A nanobody against an archaeal DUF5615 protein

The starting design was a 124-residue nanobody, modelled with its CDR2 and CDR3 loops against a DUF5615 domain-containing protein from a Candidatus Pacearchaeota archaeon. All structures and changes in binding here were predicted, not measured.

Starting nanobody: QVQLQESGGGLVQAGGSLRLSCTVSGRSFRSSGMGWFRQAAGKGREFVAAMMWSLDITYHTDSVKGRFTISKDSAKNTMYLQMNSLKPEDTAVYYCAHASSFLGIRDPSGVDNWGQGTQVTVSS

Target: MLKTKFLSDEDVDARLVKYLIKEGVDISYGEKGLNNSKLYSFACEENRAILTRDKDFLNTEFFSASNLPLILVLRIHPPELSKLKPKVLNFIKNLSEDKLRKTWELREEGAILVGT

Co-folded model of the target and the binder:
Amino acid sequence: MLKTKFLSDEDVDARLVKYLIKEGVDISYGEKGLNNSKLYSFACEENRAILTRDKDFLNTEFFSASNLPLILVLRIHPPELSKLKPKVLNFIKNLSEDKLRKTWELREEGAILVGT
Amino acid sequence: QVQLQESGGGLVQAGGSLRLSCTVSGRSFRSSGMGWFRQAAGKGREFVAAMMWSLDITYHTDSVKGRFTISKDSAKNTMYLQMNSLKPEDTAVYYCAHASSFLGIRDPSGVDNWGQGTQVTVSS
């Protein structure tokens, strides 16, 4: 089983992050005020996947997933905690090597690979 | 690299209080977990308390719950351990600790960086 580490953008609900920590996910929460470039650089340095609600991370030419475990962009609207918890935890707990170094959208219907 | 410097140790009578400080330098986003360990003479380093720097998550070992409080001042890049109702068995060298993984901060083997330590002595 993969033990992927995560870094959460501050736009992700802190209650979701606290839940993931309680469930044993190695996840850090980004400092307030980080711009996307600094968050990305830190994630690459720490070898952490990015968890974010910011659609800017869907731009794979600017935010390449090749330099970190993966990028997961939450696209569930409205962002109800009761929906987010099981979907995010399930994605993380069922990670396989074929999902690494890729950008994913997590929608109501499931995880969608962003163009390669 | 994260660098850690403790201060505030000393001699205190049982029932007294001390506040330890840990100044963090070389600040980076790698400071996911910060905590305190202690080492009594002839023993290994024992987990005392931890916090996640970016969230309001704290954890204290059972023997210090209600007596010790971990906190921070982000403007000063300083972590604190407020120690109240001190007992002779709290006598130890106290170490500030950093781990890039908060889950790893509770075990000495999960610590990435250590301070030099500060002696706390509680007389009966």

Numbering runs sequentially along each chain, without an antibody scheme. In CDR2, Met52 and Ile57 rested on the target's helical Ile21 and Lys18. Ser54 and Leu55 lay against its strand residue Tyr29, with Ser54 hydrogen-bonding to the backbone. CDR3 met the target's loops: the Ser100 backbone bonded to Arg48, Ser101 bonded to Asp26, and Leu103 covered Gly24 and Asp26. Each candidate was built on, and compared with, the best design so far, the parent sequence.

1. Lysine in place of Arg30 and aspartate in place of Ser101 sent predicted binding sharply down. No reliable pose emerged. Arg30, in CDR1, had no steady contact, but Ser101 had bonded to the target's Asp26, which would probably repel another carboxylate.

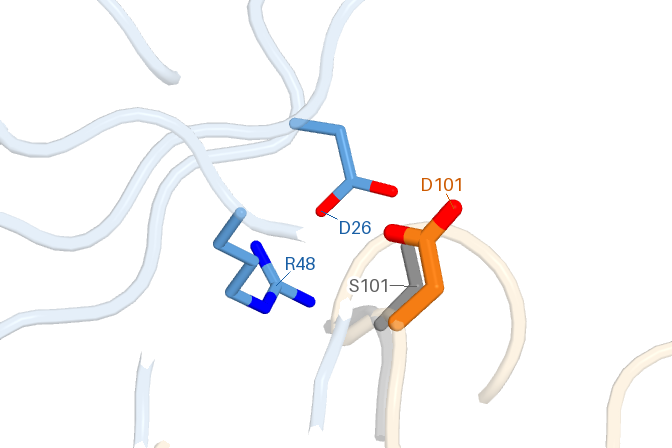
Aspartate in place of Ser101, overlaid on the earlier pose near target Asp26 and Arg48, with the old side chain gray, the new orange and target residues blue. The close-ups each come from a single predicted structure, whose polar contacts are dashed; a bond that most other predictions lack is treated as absent in the text.

2. Introduced together, asparagine in place of Arg30 and leucine in place of Met52 severely impaired modelled binding. The nanobody could not be placed with confidence. Branched leucine may have fitted the target's Ile21 less well than flexible methionine, though either edit could have been responsible.

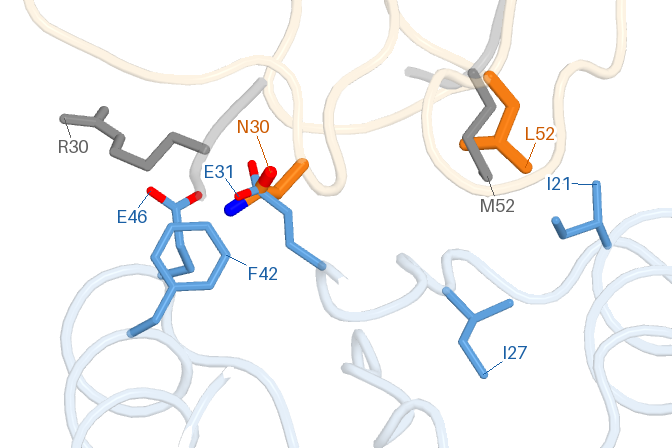
Leucine 52 and asparagine 30, overlaid on the earlier pose near target Ile21, Ile27, Glu31, Phe42 and Glu46.

3. The candidate with tyrosine in place of Leu55 and glycine in place of Ser101 was expected to be far less able to bind. Its pose was uncertain. Glycine removed the hydroxyl that had bonded to the target's Asp26, while tyrosine may have crowded Tyr29.

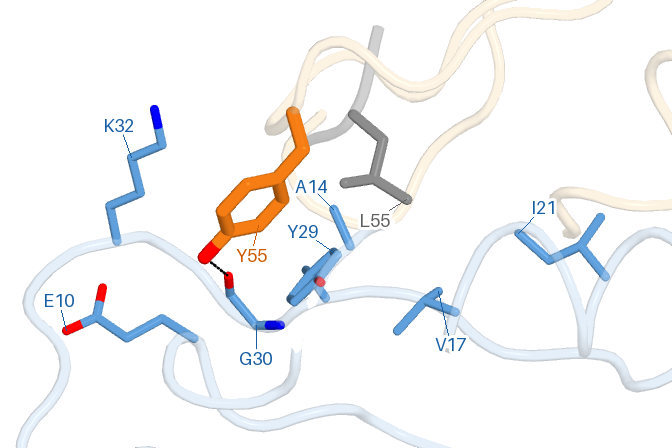
Tyrosine in place of Leu55, with target residues including Val17, Ile21 and Tyr29.

4. With aspartate in place of Leu55 and glutamate in place of Ser100, computed binding fell steeply. No convincing complex formed. A charge replaced the hydrocarbon against the target's Tyr29, plausibly at a cost, and any attraction between Glu100 and the target's Arg48 did not rescue the pair.

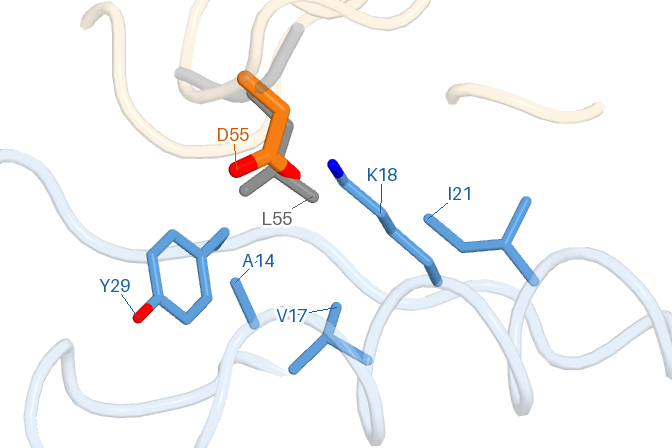
Aspartate in place of Leu55, overlaid on the earlier pose near target Val17, Lys18, Ile21 and Tyr29.

5. Proline in place of Ser31 and arginine in place of Ser100 improved predicted binding. Ser31 had made no steady contact, and proline only grazed the target's Glu31. Arg100 kept the backbone bond to Arg48. Elsewhere, the binder's Met52 gained contact with the target's Ser28, and Arg30 hydrogen-bonded to that serine despite nearing the like-charged Arg48. Proline may have steadied CDR1, but its effect was not isolated. Both edits entered the parent sequence.

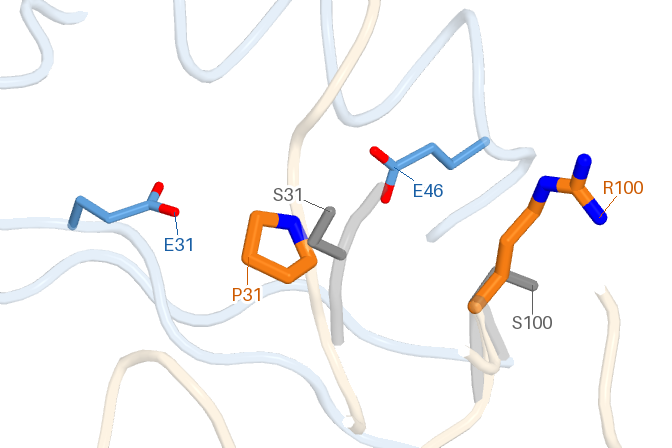
Arginine 100 and proline 31, with target Glu31 and Glu46.

6. Asparagine in place of Pro31, with tryptophan in place of Met52, was thought to leave the binder much less able to bind. No dependable pose was found. Proline's rigidity was gone, and the indole may have been too large for methionine's spot against the target's Ile21 and Ser28.

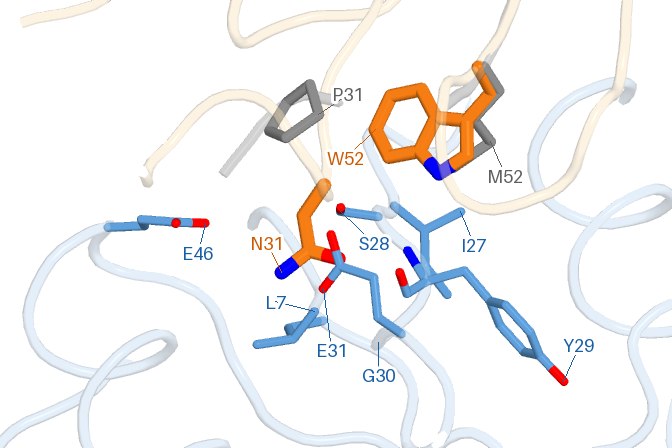
Tryptophan 52 and asparagine 31, overlaid on the earlier pose near target Ile27, Ser28, Tyr29 and Glu31.

7. Threonine in place of Ser32 and histidine in place of Met52 took modelled binding far below that of the parent sequence. The placement became unreliable. Ser32 in CDR1 had only brushed the target's Ser28, where Met52 had packed, and an added methyl and a rigid ring may have been awkward there.

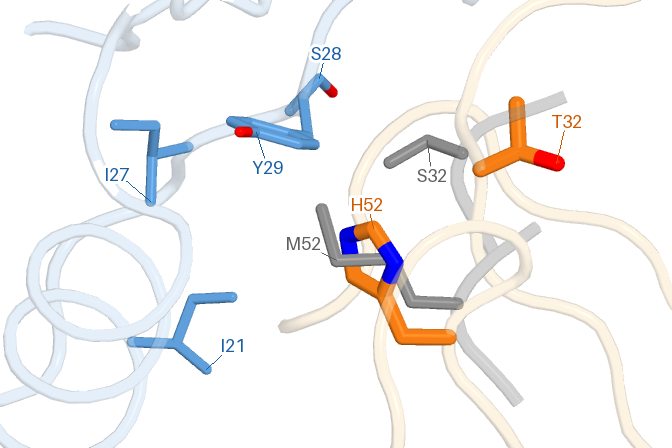
Histidine 52 and threonine 32, with target Ile21, Ile27, Ser28 and Tyr29.

8. When introduced, asparagine in place of Met52 and phenylalanine in place of Leu103 greatly weakened predicted binding. Without a trustworthy pose, the lost methionine packing could not be separated from the effect of a bulkier ring beside the target's Asp26.

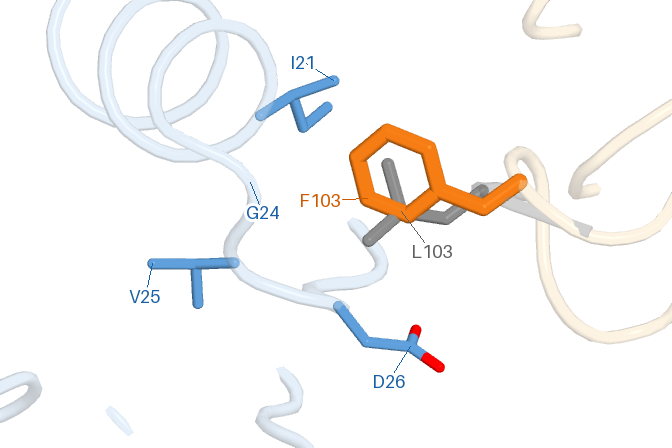
Phenylalanine in place of Leu103, with target Ile21, Gly24, Val25 and Asp26.

9. The candidate with histidine in place of Met52 and alanine in place of Gly110 was expected to bind less well. Histidine only skimmed the target's Ile21, Ile27, Ser28 and Tyr29, although the binder's Ile57 gained contact with Ile21. Position 110 in CDR3 made no steady contact either way, so looser packing at 52 was a plausible cause.

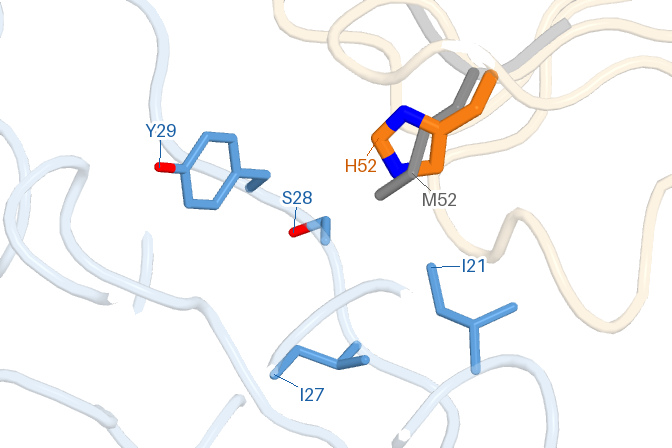
Histidine in place of Met52, with target Ile21, Ile27, Ser28 and Tyr29.

10. Aspartate in place of Met52 and valine in place of Ser54 sent computed binding sharply up. Asp52 had no steady contact, and Val54 packed on the target's Tyr29 without serine's hydrogen bond. The binder's Arg100 switched its backbone bond from Arg48 to Ser28, and packed and formed a salt bridge with Glu46. Leu55 lost a contact with the target's Val17, and Leu103 left Asp26. The nanobody seemed to have reseated, perhaps helped by nonpolar valine against the aromatic ring. Both edits were carried forward, and methionine's packing had proved dispensable in this combination.

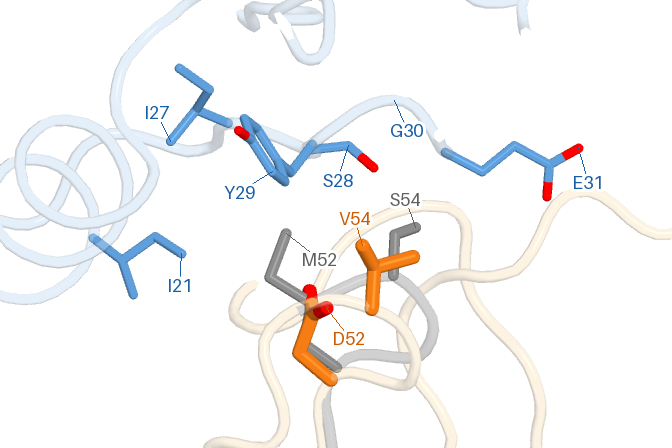
Valine 54 and aspartate 52, with target residues including Ile21, Ser28, Tyr29 and Glu31.

11. Introducing asparagine in place of Arg30 and leucine in place of Met34 badly impaired predicted binding. The pose was left in doubt. Arg30 had by now bonded to the target's Ser28, lain on Phe42 and formed a salt bridge with Glu46, a combination that short, neutral asparagine was unlikely to reproduce. Met34 had no steady contact but could have supported CDR1.

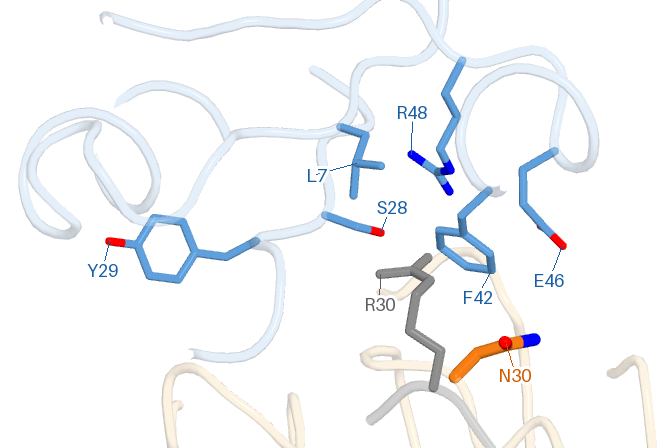
Asparagine in place of Arg30, with target residues including Ser28, Phe42, Glu46 and Arg48.

12. Leucine in place of Ile57, with asparagine in place of Asp107, was thought to leave the binder about as able to bind. Leucine kept the packing on the target's Lys18 and added Ile21, with no evident benefit. Position 107 in CDR3 had no steady contact before or after. The parent sequence stayed unchanged.

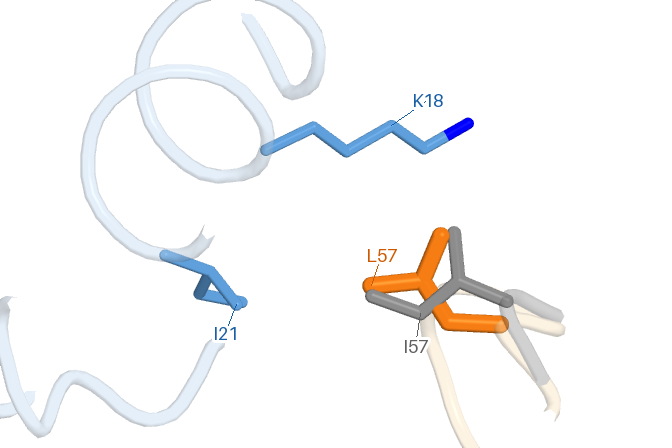
Leucine in place of Ile57, with target Lys18 and Ile21.

13. With serine in place of Arg100 and asparagine in place of Asp107, modelled binding rose. Serine gave up the salt bridge to the target's Glu46 but still packed there, kept the backbone bond to Ser28 and added a hydrogen bond to Arg48. A neutral hydroxyl may have suited that arginine better than another positive charge. Asn107 again made no steady contact, which suggested, without proving, that serine mattered more. Both edits were kept.

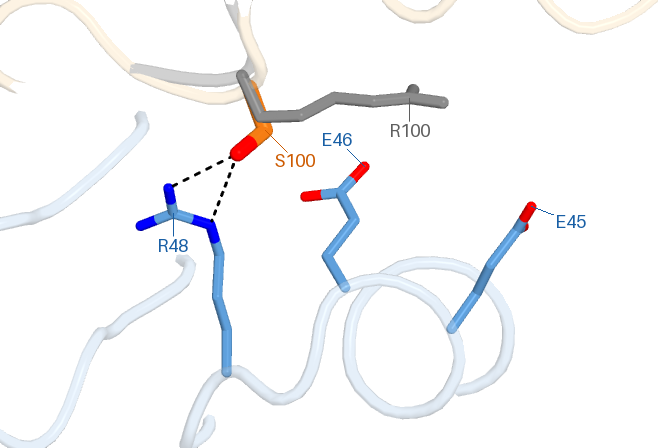
Serine in place of Arg100, with target Glu45, Glu46 and Arg48.

14. Serine in place of Pro31 and serine in place of Val54 greatly reduced predicted binding. Both old side chains had packed on the target's Glu31. Ser31 only brushed the surface, and Ser54 kept Tyr29 alone. The binder's Arg30 and Ser100 both lost their bonds to the target's Ser28, and a new salt bridge from its Arg27 to Glu45 apparently did not compensate.

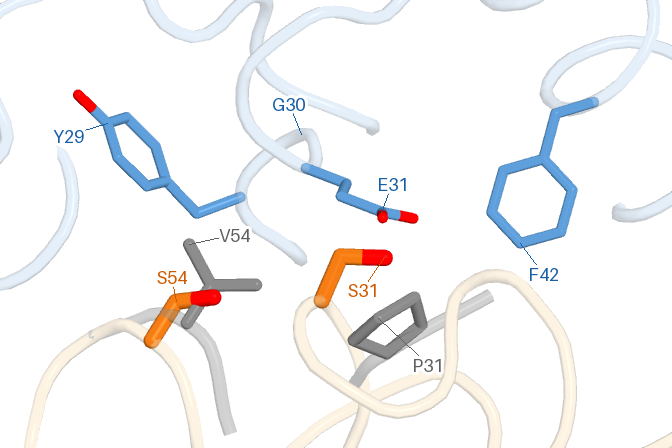
Serines in place of Val54 and Pro31, with target Tyr29, Gly30, Glu31 and Phe42.

15. The candidate with asparagine in place of Arg30 and serine in place of Val54 was expected to be far less able to bind. Asn30 retained the target's Phe42 but lost Ser28 and Glu46. Ser54 lost Glu31 and scarcely reached Tyr29, and the binder's Ser100 came off Glu46. Both returns to serine at 54 had thus fared poorly, consistent with a preference for valine, though neither was tested alone.

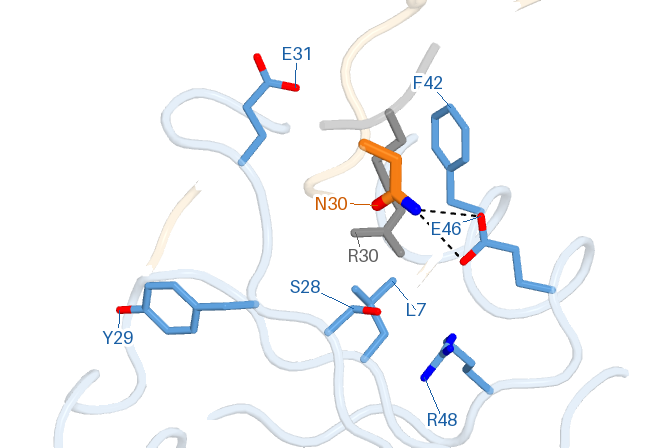
Asparagine in place of Arg30, with target residues including Ser28, Phe42, Glu46 and Arg48.

16. Asparagine in place of Ser32 and arginine in place of Leu55 drove computed binding far down. No settled pose resulted. Ser32 had only grazed the target's Ser28, whereas Leu55 had packed on Lys18 and Tyr29, where arginine may have been both oversized and repelled by the lysine.

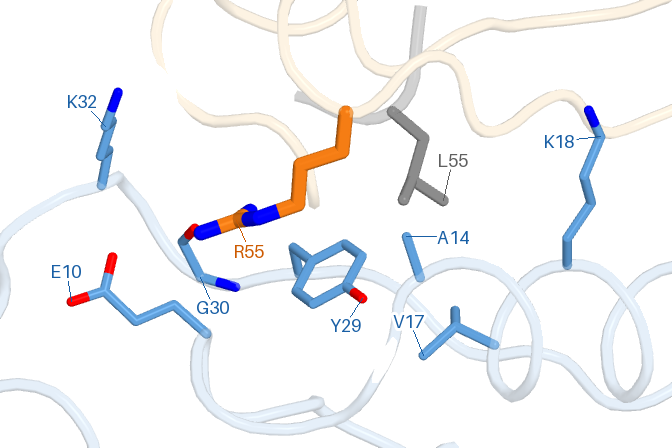
Arginine in place of Leu55, with target residues including Val17, Lys18, Tyr29 and Lys32.

17. Together, tyrosine in place of Ser101 and isoleucine in place of Leu103 severely impaired predicted binding. The complex could not be modelled confidently. Tyrosine was probably too large to reproduce serine's bonds to the target's Asp26 and Arg48, and isoleucine's different branching may have disturbed the packing on Ile21 and Gly24.

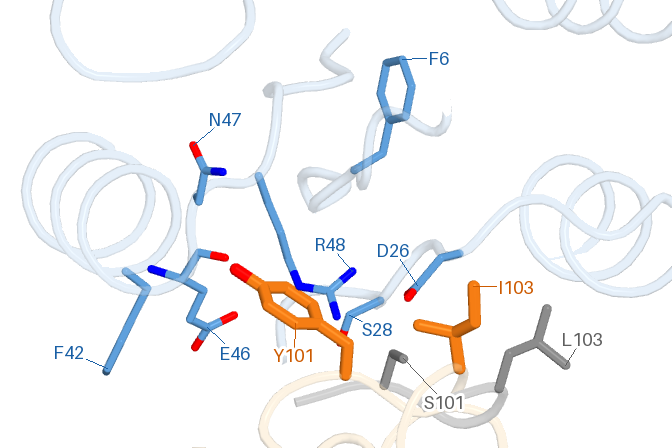
Tyrosine 101 and isoleucine 103, overlaid on the earlier pose near target Asp26, Ser28, Phe42, Glu46 and Arg48.

Candidate 13 was the best overall, with a confidently modelled interface and predicted binding far above the start. It differed from the starting design by Pro31, Asp52, Val54 and Asn107, position 100 having returned to serine.

Final nanobody: QVQLQESGGGLVQAGGSLRLSCTVSGRSFRPSGMGWFRQAAGKGREFVAAMDWVLDITYHTDSVKGRFTISKDSAKNTMYLQMNSLKPEDTAVYYCAHASSFLGIRNPSGVDNWGQGTQVTVSS

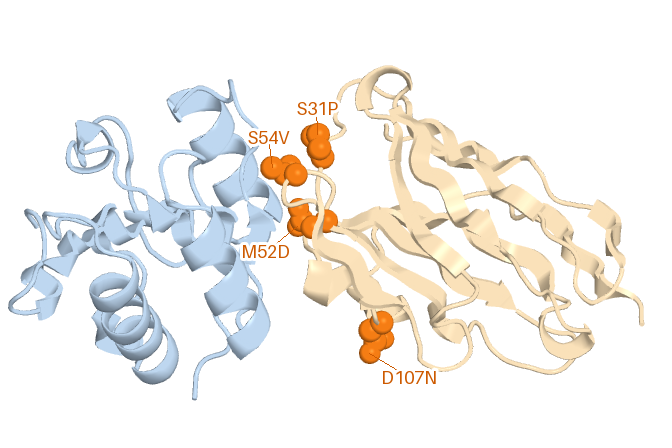
The whole final complex, target pale blue and binder pale orange, with side chains that differ from the start as orange spheres.

The predictions favor a binder that meets the target's Ser28 and its charged neighbours with polar groups: a long, positive arginine at 30 reaching Ser28, Phe42 and Glu46, and small serines at 100 and 101 bonding to Ser28, Arg48 and Asp26. Elsewhere they favor nonpolar packing, with Pro31 on the target's Glu31, Val54 on Tyr29 and Glu31, Leu55 on Lys18 and Tyr29, isoleucine or leucine at 57 on Lys18 and Ile21, and Phe102 and Leu103 on Ile21. Asp52 and Asn107 need no direct contact. Since edits always came in pairs, the cautions are inferences, but the predictions argue against shortening Arg30, putting rings at 52, returning 54 to serine, adding charge or bulk at 55, and replacing Ser101.